Biochemist: A phenylalanine on one helix of our target, an anaerobic benzoate catabolism transcriptional regulator, sits among leucines from both chains of the starting antibody Fv.

The target sequence is MSPESRRSNFKKLRKQLNVSQRKVSIDLGVSENHIRNIESGRGNPDIKLLFKMAMYYRKTAEELFPDLVEEAMSQTKLKIG

The starting Fv is VH: QVQLQESGPGLVKPSETLSLTCTVSGFSLSGALWHWVRQAPGKGLEWLGVILSSGLALYNTPFTSRLTISVDTSKNQFSLKLSSVTAADTAVYYCARLRSPGDFHWGQGTLVTVSS VL: EIVLTQSPDFQSVTPKEKVTITCRASQSVIEELHWYQQKPDQSPKLLIKHATELESGIPSRFSGSGSGTDFTLTINSLEAEDAATYYCQQLFDLPLTFGQGTKLEIK

Here is the predicted structure of the unmutated complex.
């Protein structure tokens, strides 16, 4: 699955919290465009923003960014074996 | 039941490197944030840093030059090295797991004393 | 860095009394403020998560309130086993920070 489809749950989470991408960007102190890019799969958070988004949406990194976690695990497996 | 257990030398000489390992039982390192926190005797709690299973780490600002956090996924462990220690680094060191908000689980803690 | 300031630093309290501990954040943490109890030689124990949610297994005499910058931990009818040090912690932004602690003793 593409990064875009692996990050498709953010719209549902925002609807549950009754917030827009603009509201999320204001609450987290980052640009709305950056939030939009991250949620669509066109960009990646640094570790600080990853943490803030996980806390904001009350989800784990694996739930929000399964592609990043799977990529890291795949690279680890290749190096080990 | 999830267990986090800190291990390492309880006594470290000044100017040397403090080295601790957190062994994780019951869960894989993936999918969570792995933290180190310390508490000097009679003092409050101080966050040191965090690491993902990928090896991506972030350190609290005062420690960026002395602190390294690392992960060994094959052993299900993550580790801390703090160089050039002084008596001010004497503390109980806790490893901790953060999987989701309100899910910040502490290890039992290990006292490290920095003394000649 | 988000500074958490607790009040009071210390309180000596008679059993059965109501105890109120406050935590003030230097900037909004929305509801990502969590309360811990710590007894000597133990790791911190979670009491309240997300400012108001009582953790499973914690007595109902403990409650939390607040949002944004001002938060309160309340113990309604203090018991002897509640003598401990209490910390607030924010999980909103890195670096993670803790309040300086509030030590409760029983008279």
């Amino acid at each position: 699955m593409s990064p875009e489809s692996r990050r498709s749950n953010f719209k549902k989470l925002r609807k549950q919290l009754n917030v827009s991408q603009r509201k999320v960007s204001i609450d987290l102190g980052v640009s709305e465009n950056h939030i939009r890019n991250i949620e669509s799969g066109r960009g990646n958070p640094d570790i600080k923003l990853l943490f803030k988004m996980a806390m904001y949406y009350r989800k784990t990194a694996e739930e929000l960014f399964p592609d990043l976690v799977e990529e890291a695990m795949s690279q680890t497996k290749l190096k080990i074996g | 039941q999830v267990q986090l257990q800190e291990s390492g030398p309880g006594l470290v000489k000044p100017s040397e490197t403090l080295s601790l390992t957190c062994t994780v039982s019951g869960f894989s390192l993936s999918g969570a944030l792995w933290h180190w926190v310390r508490q000097a005797p009679g003092k409050g709690l101080e966050w040191l840093g965090v690491i993902l299973s990928s090896g991506l780490a972030l350190y609290n600002t005062p420690f960026t030059s002395r602190l390294t956090i690392s992960v060994d996924t094959s052993k299900n462990q993550f580790s801390l090295k703090l160089s050039s220690v002084t008596a001010a680094d004497t503390a109980v060191y806790y490893c901790a797991r953060l999987r989701s908000p309100g899910d910040f689980h502490w290890g039992q803690g290990t006292l490290v004393t920095v003394s000649s | 860095e988000i500074v958490l300031t607790q009040s009071p630093d210390f309180q000596s309290v008679t059993p059965k009394e109501k105890v109120t501990i406050t935590c003030r954040a230097s900037q909004s943490v929305i509801e990502e403020l969590h309360w811990y109890q710590q007894k000597p030689d133990q790791s911190p124990k979670l009491l309240i998560k997300h400012a108001t949610e009582l953790e499973s297994g914690i007595p109902s005499r403990f409650s939390g309130s607040g949002s944004g910058t001002d938060f309160t931990l309340t113990i309604n009818s203090l018991e002897a086993e509640d003598a401990a040090t209490y910390y607030c912690q924010q999980l909103f932004d890195l670096p993670l920070t803790f309040g300086q602690g509030t030590k409760l003793e029983i008279k």

What surrounds that ring?

Structural biologist: All structures and effects on binding here are computed, so they are plausible guesses rather than measurements. Numbering each chain sequentially, the ring is target F51, and it touches heavy-chain L33 and L98 and light-chain L91, L94 and L96. Nearby, target K48 and K52 form salt bridges with light-chain D93, and target R58 with light-chain E32 and E53.

Biochemist: Does the heavy-chain L33->F candidate bind less well than the start, our first baseline?

Structural biologist: No, it is predicted to bind better, and it becomes the baseline. In CDR-H1, leucine rests on target F51, while phenylalanine also reaches A54 and M55, probably covering this hydrophobic patch more fully. The pose shifts too: the heavy-chain G31 backbone hydrogen-bonds to target E62, and heavy-chain S100 engages target R58 and K59, although heavy-chain P101 leaves target M55.

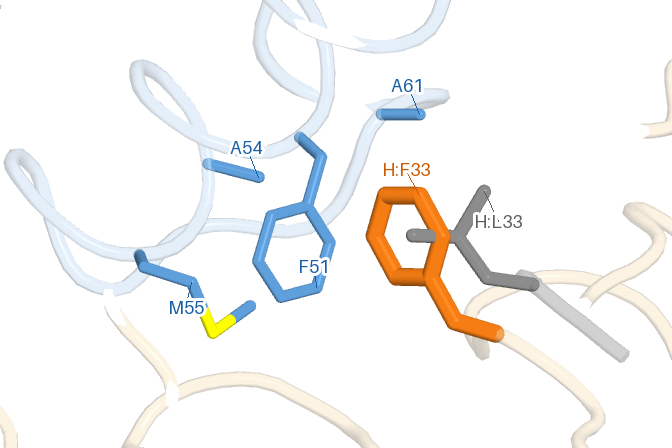
Heavy-chain L33->F beside target F51, A54 and M55, with the old side chain gray, the new one orange and target residues blue. The close-ups each come from a single predicted structure, whose polar contacts are dashed; the text counts only contacts that most of the models share.

Biochemist: Tell me if heavy-chain S100->N compromises binding.

Structural biologist: No, predicted binding is intact, and the baseline stays. This CDR-H3 serine hydrogen-bonds to the backbone of target A54 and K59, whereas asparagine only grazes target M55 and R58. Those hydrogen bonds appear dispensable.

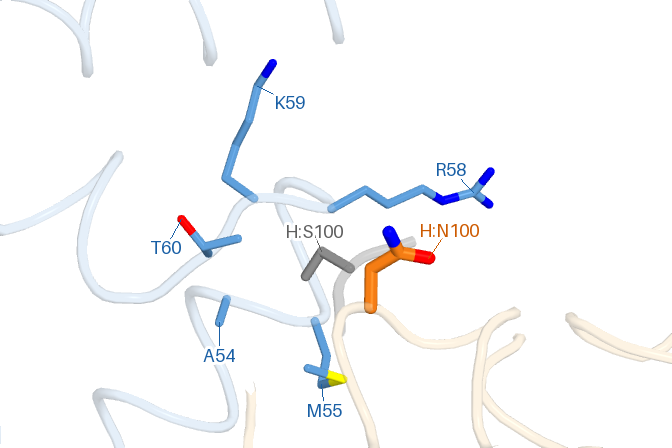
Heavy-chain S100->N near target A54, M55, R58 and K59.

Biochemist: If the baseline acquires light-chain I30->V and L96->Y, which way does binding move?

Structural biologist: Downward, the prediction says, so neither is kept. In CDR-L1, the smaller valine trades target Y56 for D27. In CDR-L3, leucine sits against target F51, but tyrosine only brushes F51 and M55, and heavy-chain contacts around F51 rearrange. Either loss of packing could be responsible.

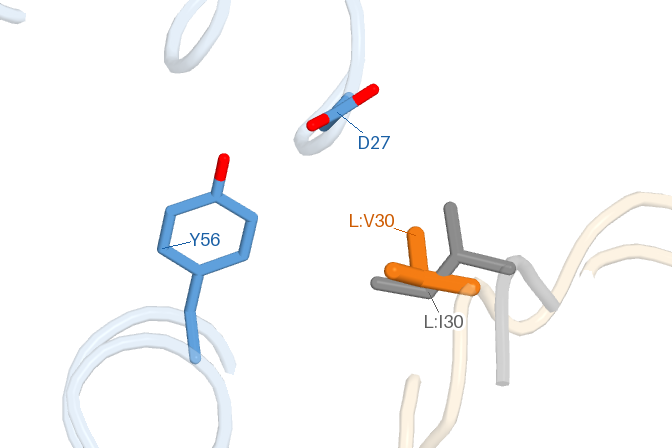
Light-chain I30->V with target D27 and Y56.

Biochemist: Is light-chain L94->Y predicted to strengthen or weaken binding?

Structural biologist: Neither; predicted binding stays about the same, and leucine remains. This CDR-L3 position keeps its backbone hydrogen bond to target K48 and its contact with F51, while tyrosine exchanges packing against K48 for K52 and M55. The pose shifts, and heavy-chain L98 loses target F51 and M55, so gains and losses may cancel.

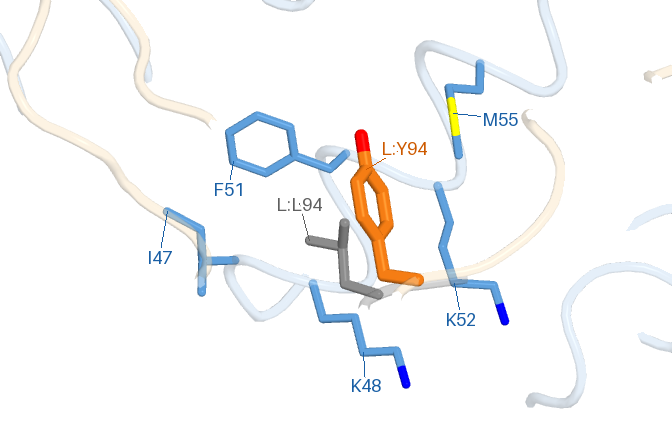
Light-chain L94->Y among target K48, F51, K52 and M55.

Biochemist: Is the candidate with heavy-chain A57->T and light-chain E32->L a stronger or weaker binder than the baseline?

Structural biologist: Stronger, as modelled, and both edits carry forward. The CDR-L1 glutamate has only a marginal hold on target M55 and R58 in the baseline. Leucine settles against the nonpolar M55, while neighbouring light-chain E31 picks up a salt bridge to target R58. In CDR-H2, alanine and threonine alike scarcely reach target I47. The contacts change more around the leucine, but the two effects are not separated.

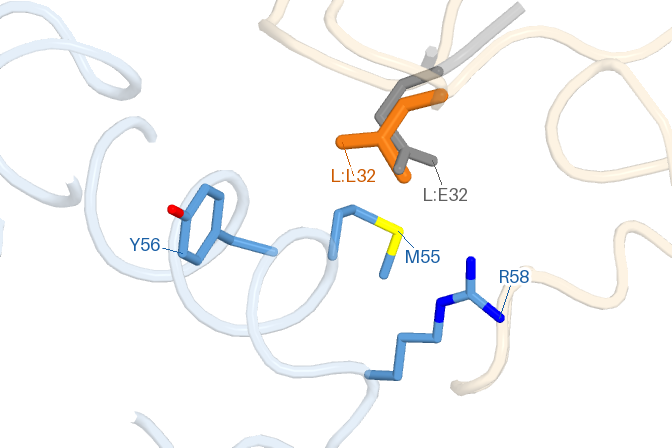
Light-chain E32->L beside target M55, Y56 and R58.

Biochemist: Is the interaction likely to be reinforced by light-chain L32->F and T52->S?

Structural biologist: No, it is predicted to be undermined, and the pair is dropped. Phenylalanine keeps target M55 and adds Y56, while target D27 passes from light-chain F92 to light-chain I30. Position 52, in CDR-L2, has no lasting contact either way. The ring may be too bulky here, though the contacts alone don't explain the loss.

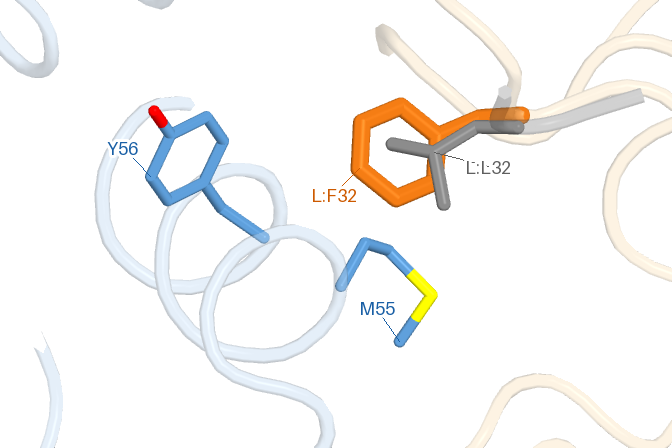
Light-chain L32->F with target M55 and Y56.

Biochemist: Does the light-chain L94->T candidate bind less well than the baseline?

Structural biologist: No, just as well in the prediction, so nothing changes. Threonine gives up packing against target K48 but still touches F51. The hydrogen bond to K48 survives, as it comes from the antibody's backbone.

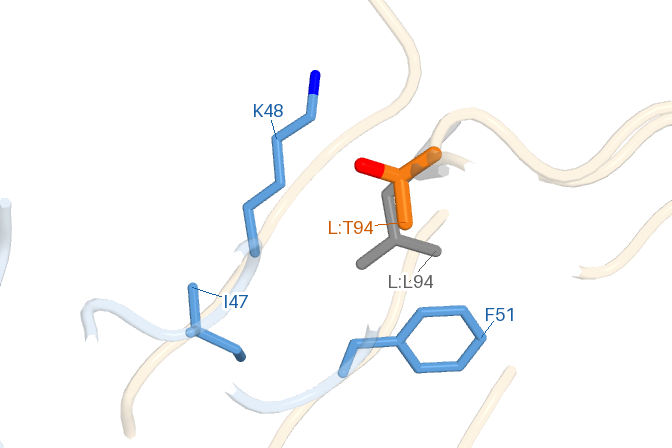
Light-chain L94->T near target I47, K48 and F51.

Biochemist: Tell me whether light-chain E31->D compromises binding.

Structural biologist: No, binding is expected to hold, and glutamate stays. The shorter acid in CDR-L1 still pairs with target R58, which suggests that either length serves. Light-chain H50 loses its hydrogen bond to that arginine at no apparent cost.

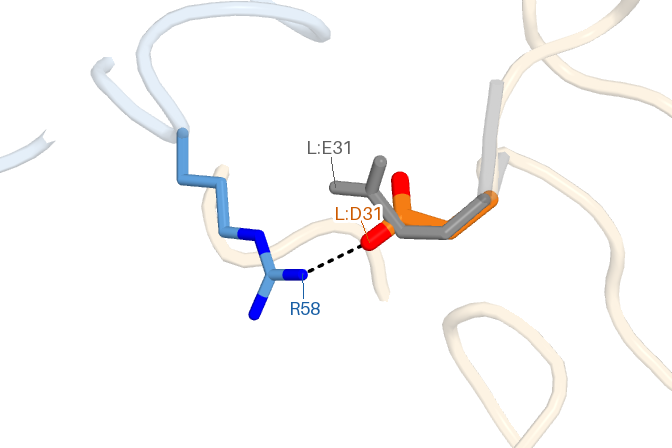
Light-chain E31->D with target R58.

Biochemist: Suppose the baseline takes on heavy-chain S30->G. Where does binding go?

Structural biologist: Probably nowhere; the prediction is flat, and the baseline stands. Both serine and glycine merely skim target E62 from CDR-H1, so removing the side chain seems to sacrifice little.

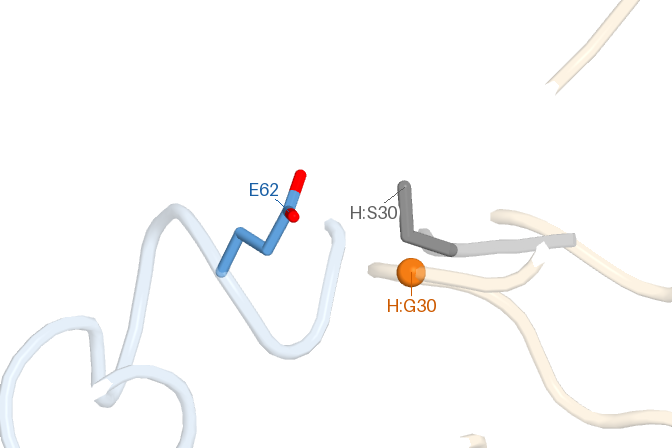
Heavy-chain S30->G near target E62.

Biochemist: Are heavy-chain G31->K and light-chain L32->T predicted to strengthen or weaken binding?

Structural biologist: They are predicted to weaken it, and both are set aside. With lysine in CDR-H1, the backbone hydrogen bond to target E62 disappears, and no salt bridge replaces it despite the opposite charges. Threonine, shorter and more polar than leucine, almost loses target M55. Either change could account for the decline.

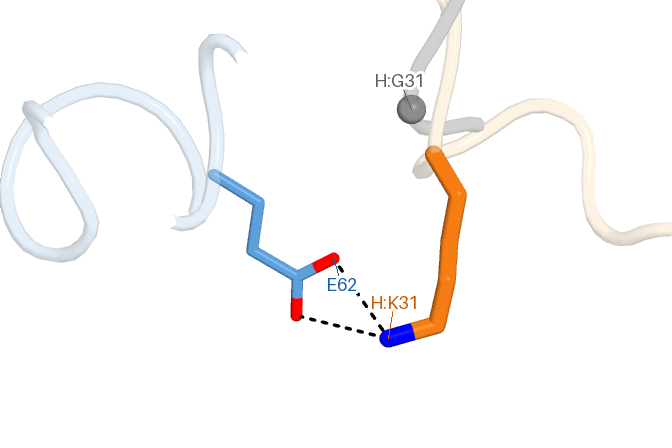
Heavy-chain G31->K beside target E62.

Biochemist: With light-chain F92->W and L94->E, is the candidate stronger or weaker than the baseline?

Structural biologist: Far weaker, by the prediction, so it goes no further. In CDR-L3, phenylalanine lies against target D27, L28 and K52; tryptophan keeps K52 but swaps the others for Y56. Glutamate loses leucine's packing against target K48 and F51, along with the backbone hydrogen bond. The salt bridge from light-chain D93 to target K48 breaks as well. A charge beside the hydrophobic patch may be costly, but the larger ring could also disturb the loop.

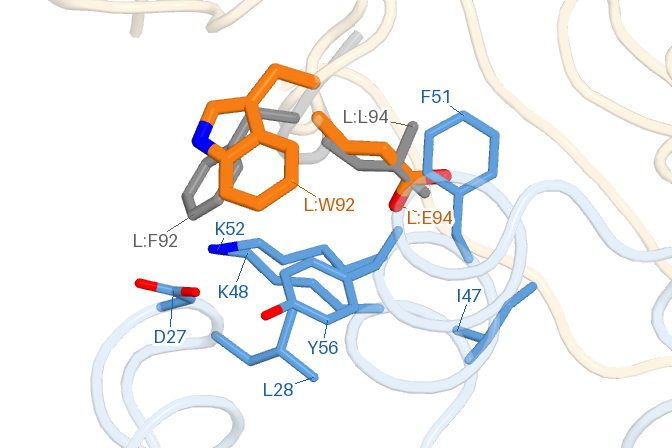
Light-chain F92->W and L94->E with target D27, L28, K48, F51, K52 and Y56.

Biochemist: Are heavy-chain F33->Q and light-chain L32->Q likely to reinforce the interaction?

Structural biologist: No, the prediction leaves it as is, and neither is adopted. The heavy-chain glutamine keeps target F51 but loses A54. The light-chain glutamine replaces packing against target M55 with a hydrogen bond to its backbone. The pose shifts, bringing heavy-chain V50 and L52 onto target F51 as heavy-chain L98 leaves it. Such rearrangement may compensate, so these positions need not be strictly hydrophobic.

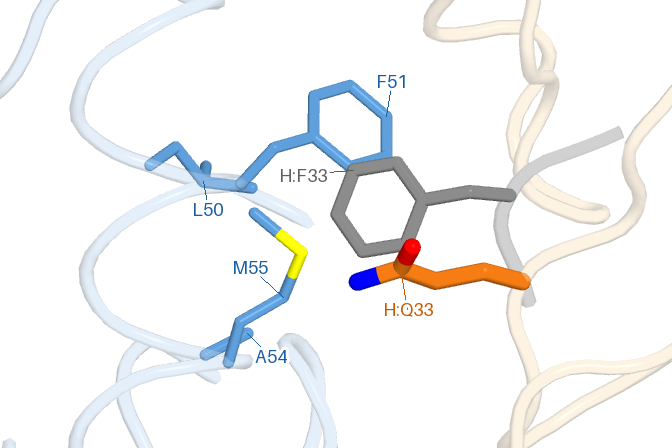
Heavy-chain F33->Q among target L50, F51, A54 and M55.

Biochemist: Does heavy-chain L58->I make the antibody bind less well?

Structural biologist: No, it is modelled to bind equally well, and leucine is retained. Both isomers lie against target I47 and K48 from CDR-H2, so the branching seems unimportant.

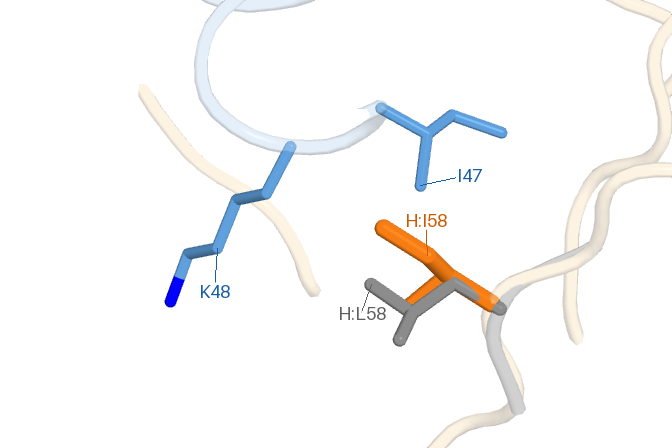
Heavy-chain L58->I beside target I47 and K48.

Biochemist: Tell me if heavy-chain F33->I with light-chain D93->W compromises binding.

Structural biologist: Yes, predicted binding is severely compromised, and the baseline stays. There is no reliable pose from which to read new contacts. The edits remove both the ring against target F51 and A54 and the CDR-L3 acid paired with target K48. Putting a bulky, uncharged group beside the target's lysines is plausibly harmful, but the blame cannot be divided.

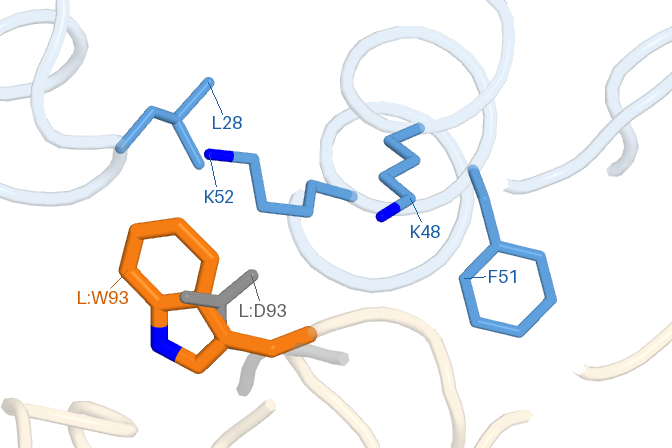
Light-chain D93->W with target L28, K48, F51 and K52.

Biochemist: If the baseline acquires only light-chain T52->S, which way does binding move?

Structural biologist: Most likely nowhere; computed binding is level, and threonine stays. Neither residue makes a persistent contact with the target. This points to light-chain L32->F as the likely cause of the decline when those two edits come together.

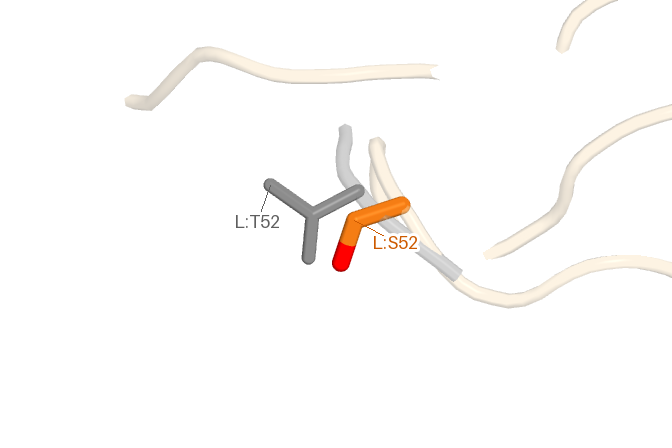
Light-chain T52->S, with no target residue close enough to be drawn.

Biochemist: Should we expect heavy-chain S54->Y and S100->I to strengthen or weaken binding?

Structural biologist: Neither; predicted binding is about the same, so the baseline holds. In CDR-H2, serine hardly reaches target A72, while tyrosine lies across V69, A72 and M73. In CDR-H3, serine has no stable contact in this baseline, while isoleucine meets target R58 and K59. The added contacts bring no evident benefit, and they don't reveal why.

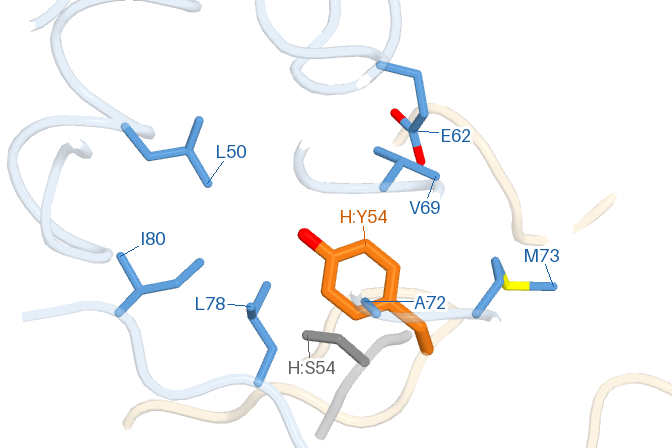
Heavy-chain S54->Y near target V69, A72 and M73.

Biochemist: Is the candidate with heavy-chain S100->G and light-chain I30->L a stronger or weaker binder?

Structural biologist: Stronger, according to the prediction, and both edits enter the baseline. Glycine lightly touches target A54, M55, R58 and K59, where serine has no steady partner, perhaps letting CDR-H3 settle closer. Leucine keeps isoleucine's contact with target Y56 and adds D27, whereas valine there reaches only D27. Either edit, or both, may supply the gain.

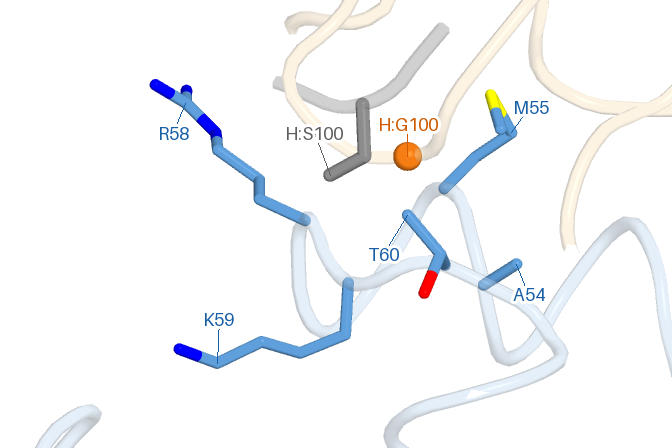
Heavy-chain S100->G beside target A54, M55, R58 and K59.

Biochemist: Which candidate ranks highest overall?

Structural biologist: That one, with predicted binding far better than the start. It carries heavy-chain L33->F, A57->T and S100->G, and light-chain I30->L and E32->L.

Its sequence is VH: QVQLQESGPGLVKPSETLSLTCTVSGFSLSGAFWHWVRQAPGKGLEWLGVILSSGLTLYNTPFTSRLTISVDTSKNQFSLKLSSVTAADTAVYYCARLRGPGDFHWGQGTLVTVSS VL: EIVLTQSPDFQSVTPKEKVTITCRASQSVLELLHWYQQKPDQSPKLLIKHATELESGIPSRFSGSGSGTDFTLTINSLEAEDAATYYCQQLFDLPLTFGQGTKLEIK

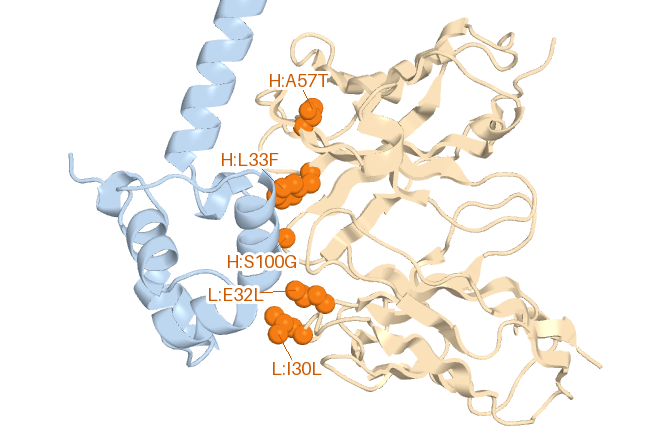
The whole final complex, with the target pale blue, the binder pale orange and side chains that differ from the start as orange spheres.

Biochemist: So what does this target want from a binder?

Structural biologist: The predictions favor close, mostly nonpolar packing over target F51 and M55. In the confidently modelled final interface, heavy-chain F33 and L98 touch both, light-chain L94 and L96 meet the phenylalanine, and light-chain L32 meets the methionine. The ring at heavy-chain 33 is the only gain shown by a lone edit, although glutamines there and at light-chain 32 are tolerated together. At the edges, heavy-chain L56 and L58 cover target I47, light-chain L30 spans target D27 and Y56, and light-chain F92 rests on target L28 and K52.

They also favor keeping acids opposite the target's basic residues: light-chain D93 for target K48, and light-chain E31 and E53 for target R58. Aspartate serves equally at light-chain 31, and light-chain 94 accepts threonine or tyrosine, both preserving its backbone hydrogen bond. Heavy-chain 100 needs no side chain.

They argue against phenylalanine at light-chain 32. With less certainty about each, because the edits come in pairs, they also disfavor lysine at heavy-chain 31 and, on the light chain, valine at 30, threonine at 32 and tyrosine at 96. The largest predicted losses come in candidates that put tryptophan at light-chain 92 or 93, or glutamate at 94, so that stretch facing target K48, F51 and K52 deserves the most care.